The target is pyruvate synthase subunit PorC from Bacillota.

Target sequence: MMDKVLLAGFGGQGVMFIGKILAYSGMLGSREICWIPSYGPEMRGGTANCSVIIADEEIHSPVIELADAGIVLNQPSYEKFLPRIKPGGVLVVNSSIIDLGAGRQDIEIIPVPASDIANQIGNPSLANMVCLGALLDKLTLLDMASVEKALDAVVGKKKPELYGLNVTAIKRGMGN

Starting binder: QEEEEEREEKILEKLFEFFFDFFEDFPKENYDSKSKSEELAFLTMKLFKEFRRELRNGVVDDDEFKKIFKEEIEEFQ

Structure prediction before any mutation:
Amino acid sequence: MMDKVLLAGFGGQGVMFIGKILAYSGMLGSREICWIPSYGPEMRGGTANCSVIIADEEIHSPVIELADAGIVLNQPSYEKFLPRIKPGGVLVVNSSIIDLGAGRQDIEIIPVPASDIANQIGNPSLANMVCLGALLDKLTLLDMASVEKALDAVVGKKKPELYGLNVTAIKRGMGN
Amino acid sequence: QEEEEEREEKILEKLFEFFFDFFEDFPKENYDSKSKSEELAFLTMKLFKEFRRELRNGVVDDDEFKKIFKEEIEEFQ
């Protein structure tokens, strides 16, 4: 069993933080993990990206040709990474700022008004966590409990208020 | 058992903080070809797996890990 995840947006949108939380959640659940923050040609055009592989078996390659799932936070990332999702895969899209266009009919595109939701919570930086919430039940090896443990370990001990905001954002994304 | 889980959690915290900080500021030109980025990804995966195992066994501390990792990446560049 393996979840191959691609994550992309602009710098400052917290793409790397999504990857960190996914990877840490998997490690706390005794999963095999591969986390790679960027790939060569995919970095051109000003996007920040990372990939995470979560598995219950040994990972032999960190290379993702077609992903099982993804999150894209802005228009350039959507356009660049839409082709990178396998047929039957899932792509969460921050629809507050992304025009889906024709999309793809062979994948599940989940539009989430993540920037609008983050603003409603009162912290615009939370759009990344709203998108993570919308993705979470599509992953096979993680659940909300493991993500909460990861957030507590990474944020909760140092910044308890921020921990609560991240959990709130994820839960809002799950409801969409 | 609870102490072992707490120790593992602290080790993972240190590993991810280092990896996250290191790659956040990493120069993009080192990844600008597909073959180069794939080689680095394999090296990164190898080093992460090796050091997760070594830290669990108490063989390498986090300062030693940071030194070895930096040397491997600099040689790759």

All structures and outcomes here were computed, and none was checked by experiment.

The first variant combined E13K, F20L and Y31P. Binder E13 had rested against target Y24, F20 against target K20 and W35, and Y31 had shared a backbone hydrogen bond with target G40. It ranked worse than the parent sequence, the best design so far. No reliable pose emerged, so the responsible replacement was unclear.

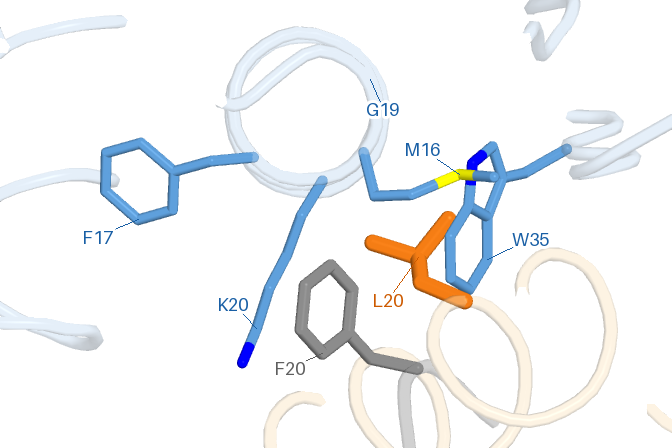
F20L near target M16, K20 and W35, with the variant laid onto the earlier pose (old side chain gray, new orange, target residues blue). Dashes in these pictures mark polar contacts in a single prediction; the description keeps to bonds found in a majority of the models.

F20L was next paired with Y31G and K34P, the latter at a binder residue that only grazed target P41. This variant also came out behind in the prediction, without a dependable pose. Glycine loosens a loop and proline restricts a helix, so the backbone may have suffered.

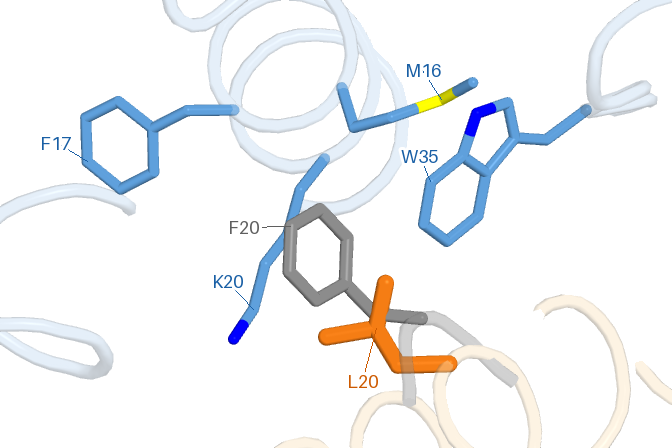
F20L with target M16, F17, K20 and W35.

E38Y changed a binder glutamate lying against target V63. The result was a predicted loss. The binder could not be placed with confidence, perhaps because a rigid ring fitted poorly there.

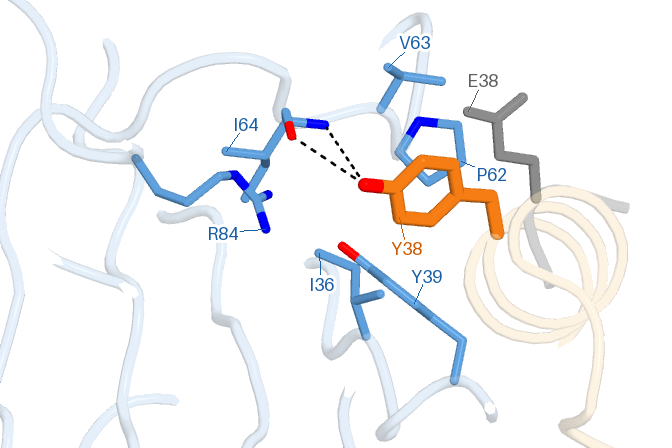
E38Y with target I36, P62 and V63.

A41Y replaced a binder alanine tucked against target I36 and P62. It ranked lower and gave no trustworthy pose. Tyrosine probably needed more room than this close approach allowed.

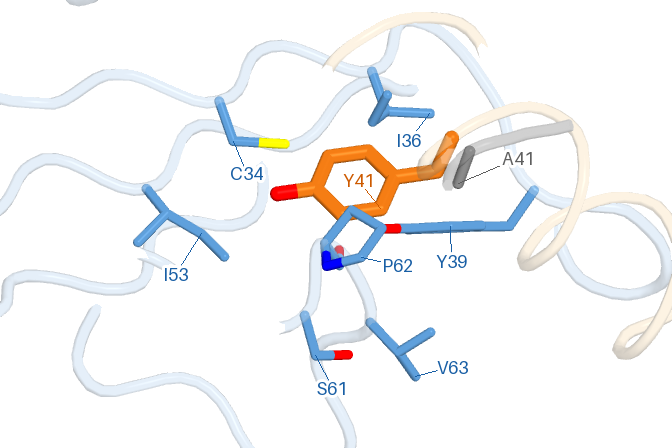
A41Y near target I36 and P62, with the variant laid onto the earlier pose.

R52Y removed an arginine that hydrogen-bonded to the backbone of target M27 and R31. The ranking held about level, and the parent sequence stayed. The tyrosine found no lasting contact, suggesting that those bonds were dispensable in this pose.

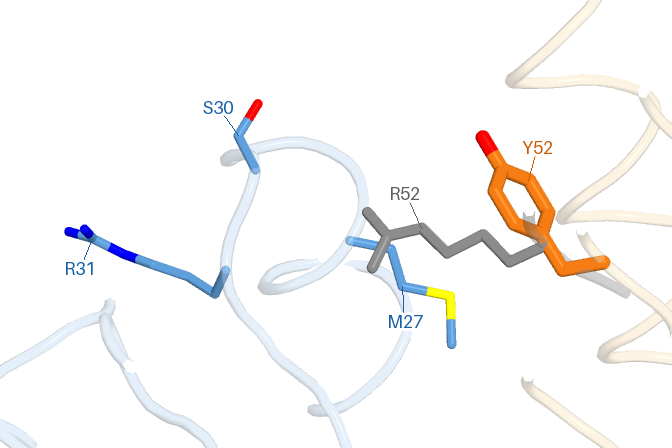
R52Y with target M27, S30 and R31.

E9K, F19M, F20L and S33D came together. Binder E9 had touched target L28, both phenylalanines had met target W35, and S33 had brushed target G40 and P41. The prediction was essentially unchanged, and none was kept. Binder M19 reached target P37 and L20 lay against target M16 and W35, so aliphatic chains apparently could stand in for the rings. Binder K9 gained a backbone hydrogen bond to target Y24 but sat near the like charge of target K157.

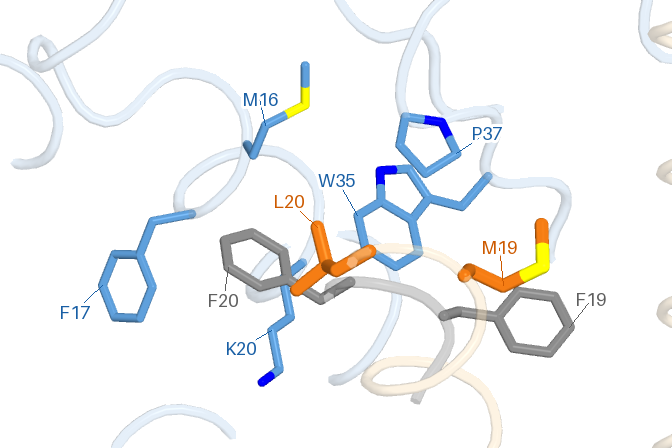
F20L and F19M with target M16, W35 and P37.

K49R altered a lysine hydrogen-bonded to the backbone of target I59. It ranked about even and was not retained. The arginine preserved that bond and added a salt bridge to target E58, possibly offset by the loss of binder Y31's backbone bond to target G40.

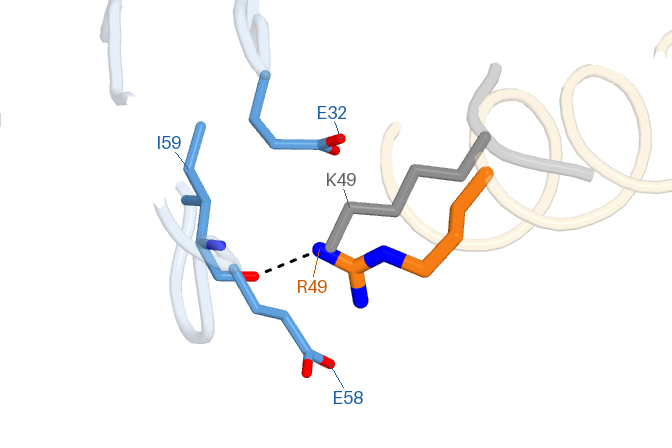
K49R with target E32, E58 and I59.

E13Y, E17W and F42A changed binder residues that had, respectively, touched target Y24, formed a salt bridge with target K20, and covered target S61 and P62. The variant ranked worse, with no reliable pose. Added bulk on the first helix or the missing ring on the second could have been responsible.

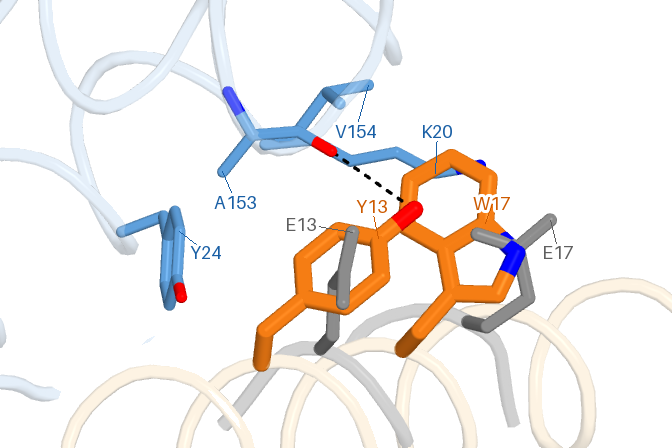
E13Y and E17W with target K20, Y24, A153 and V154.

The next variant carried E17S, F23L and P27A. Binder E17 had paired with target K20 and F23 had touched target P37, while P27 had no steady partner. It came out ahead in the prediction and became the parent sequence. In a shifted pose, binder L23 met target W35 and P37, and A27 met target P37 and Y39. Binder S17 made no lasting contact, but E24 took over the salt bridge to target K20 and hydrogen-bonded to target Y39. Removing a helical proline may have helped the binder settle, though no replacement was isolated.

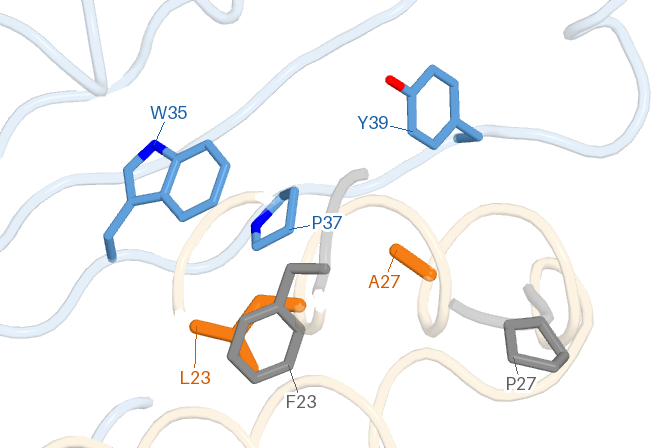
F23L and P27A with target W35, P37 and Y39, the old binder laid onto the new pose.

E9R, A27L and F48M followed. In the new parent sequence, E9 formed a salt bridge with target K149, A27 touched target P37 and Y39, and F48 touched target M27. This brought a predicted loss. The pose moved again: binder M48 reached more of the target, but R9 sat beside the positive target K157, and L27 and E24 both lost hold of target Y39. Repulsion or crowding at position 27 may have outweighed the added packing.

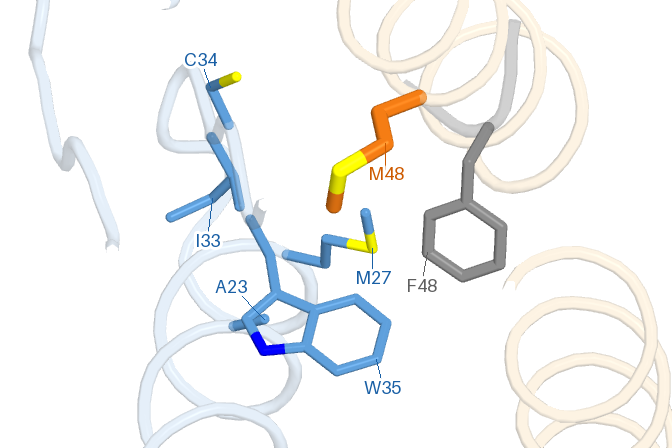
F48M with target M27, C34 and W35, the old binder laid onto the new pose.

M45A shortened a side chain resting on target I33 and I59. The ranking hardly moved, and methionine stayed. The alanine touched target C34 instead, so a long chain seemed unnecessary here.

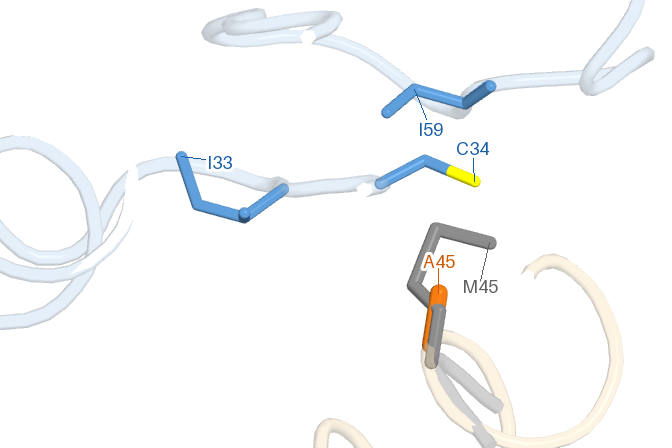
M45A with target I33, C34 and I59.

F20L was then tried alone, where the phenylalanine touched target K20, A23, M27 and W35. It ranked higher and was carried forward. Leucine kept target K20 and W35, while binder E13 traded a salt bridge with target K157 for a hydrogen bond to target Y24 and contact with target L28. The smaller side chain may have let the helix seat better. Its earlier appearances had involved other replacements and a different parent sequence, which could have hidden any benefit.

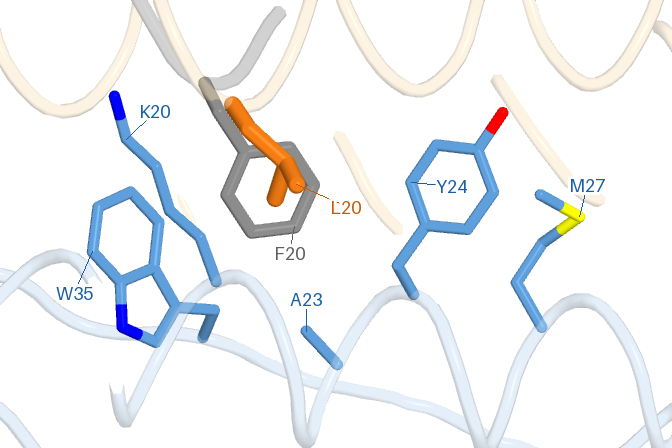
F20L with target K20, A23, Y24, M27 and W35.

E24L, E38A and F42K were combined. Binder E24 had bonded to target K20 and Y39, E38 had touched target P62, and F42 had spanned target H60 to P62. The predicted loss was large, and no credible pose remained. Losing the acid's polar bonds and putting a charge in place of the ring were both plausible causes.

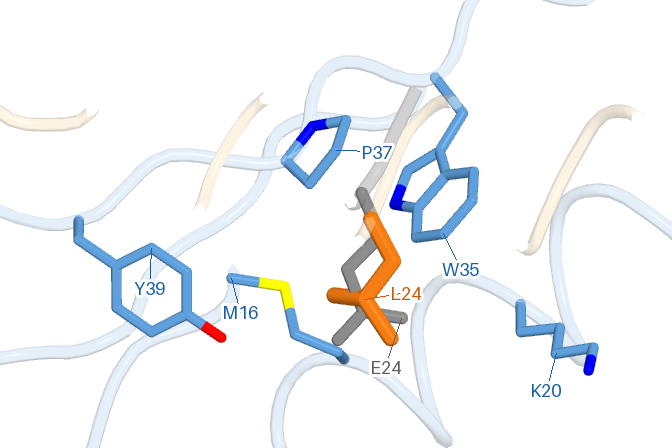
E24L with target M16, K20, W35 and Y39.

L20F, E24I, S37L and F42N changed the same acid and ring, along with the leucine against target K20 and W35 and a serine skimming target I36 and P37. This variant ranked far lower. Binder F20, I24 and L37 all found packing partners, but I24 could not make the acid's bonds and N42 had no steady contact. The extra hydrophobic contact apparently did not compensate, and undoing F20L may also have cost something.

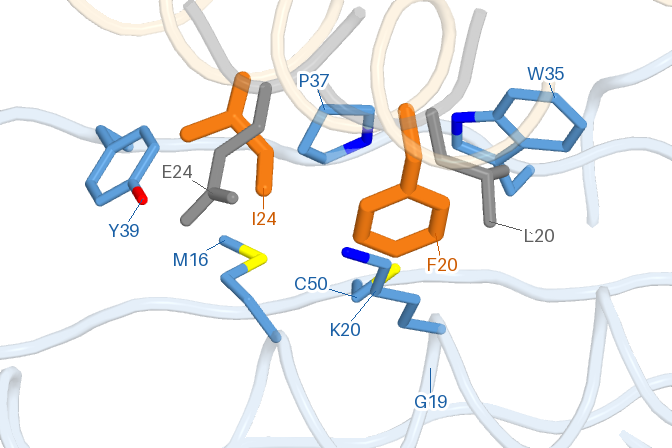
E24I and L20F with target M16, K20, W35 and Y39.

Next came E24D, E38R, K49Q and F76V. Binder E24 had held target K20 and Y39, E38 had touched target P62, K49 had formed a salt bridge with target E32, and F76 had no stable target contact. The set gave a predicted gain and became the parent sequence. Binder D24 kept both polar bonds, R38 lay along target I36 and P62, and Q49 hydrogen-bonded to target E32 and the backbone of target I33. Binder V76 still made no steady contact. Keeping the acid while extending the second helix's contacts may explain the gain, but the credit could not be divided.

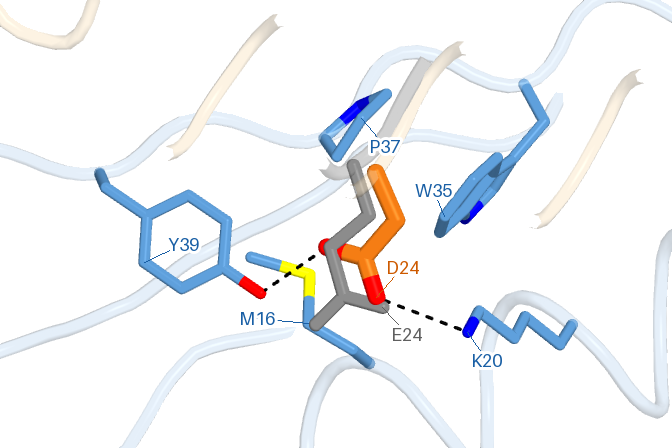
E24D with target K20, W35 and Y39.

L23K replaced the leucine against target W35 and P37. It came out far behind in the prediction, with no dependable pose. As the only change, it suggested that this nonpolar patch tolerated a charge poorly.

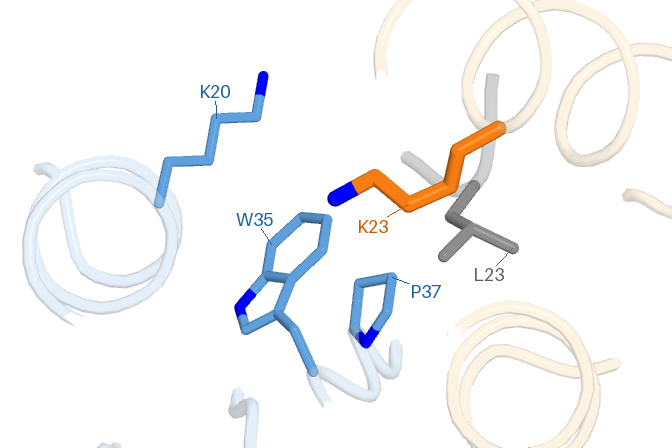
L23K near target W35 and P37, with the variant laid onto the earlier pose.

A27G, R38M, F42L and R56T were made together. Binder A27 had touched target P37 and Y39, R38 target I36 and P62, and F42 target I59 to P62, while R56 had hydrogen-bonded to target S30. The variant ranked much worse and could not be placed reliably. Several contacts were at stake, and glycine may also have weakened the helix.

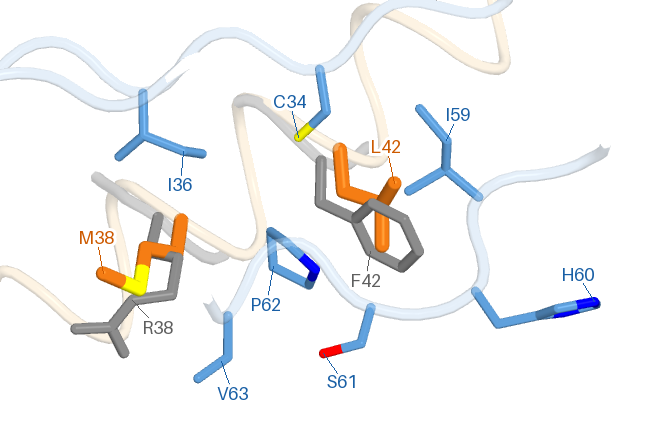
F42L and R38M with target I36, I59, H60 and P62.

L20M, L23Y and Q49E altered the two leucines beside target W35 and the glutamine bonded to target E32 and I33. A large predicted loss followed, again without a trustworthy pose. Binder E49 might have repelled target E32, or the longer side chains might have crowded target W35.

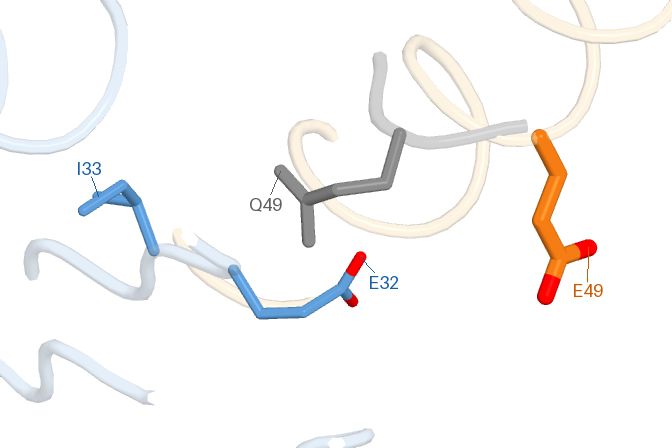
Q49E near target E32 and I33, with the variant laid onto the earlier pose.

The best design carried E17S, F20L, F23L, E24D, P27A, E38R, K49Q and F76V. It ranked far better than the start, with a confidently predicted interface.

Final binder: QEEEEEREEKILEKLFSFFLDFLDDFAKENYDSKSKSRELAFLTMKLFQEFRRELRNGVVDDDEFKKIFKEEIEEVQ

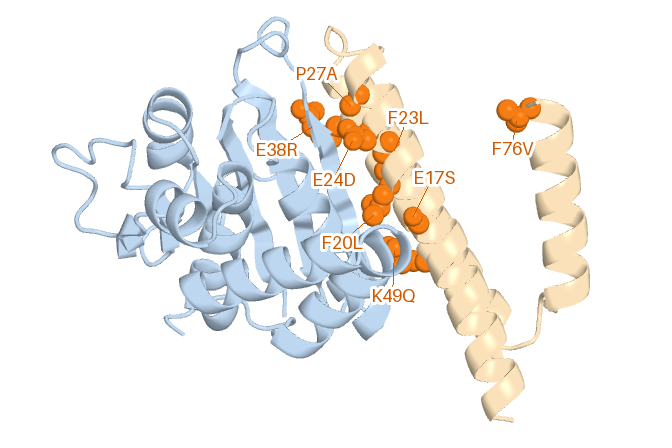
The final complex, with the target pale blue, the binder pale orange and side chains differing from the start as orange spheres.

The predictions favor leucines at binder positions 20 and 23 against target W35, an acid at 24 bonding to target K20 and Y39, and alanine at 27 beside target P37. Binder E13 and F16 extend this face over target Y24 and M27. On the second helix, they favor a small residue at 41 against target I36 and phenylalanine at 42 over target I59 to P62. Binder R38 beside target P62 and Q49 bonding to target E32 also suited the models, while positions 45 and 52 tolerated the changes tried.

The clearest things to avoid are lysine at binder position 23 and tyrosine at 38 or 41. Every variant that removed the acid at 24 or the ring at 42 also ranked lower, although always with other replacements present.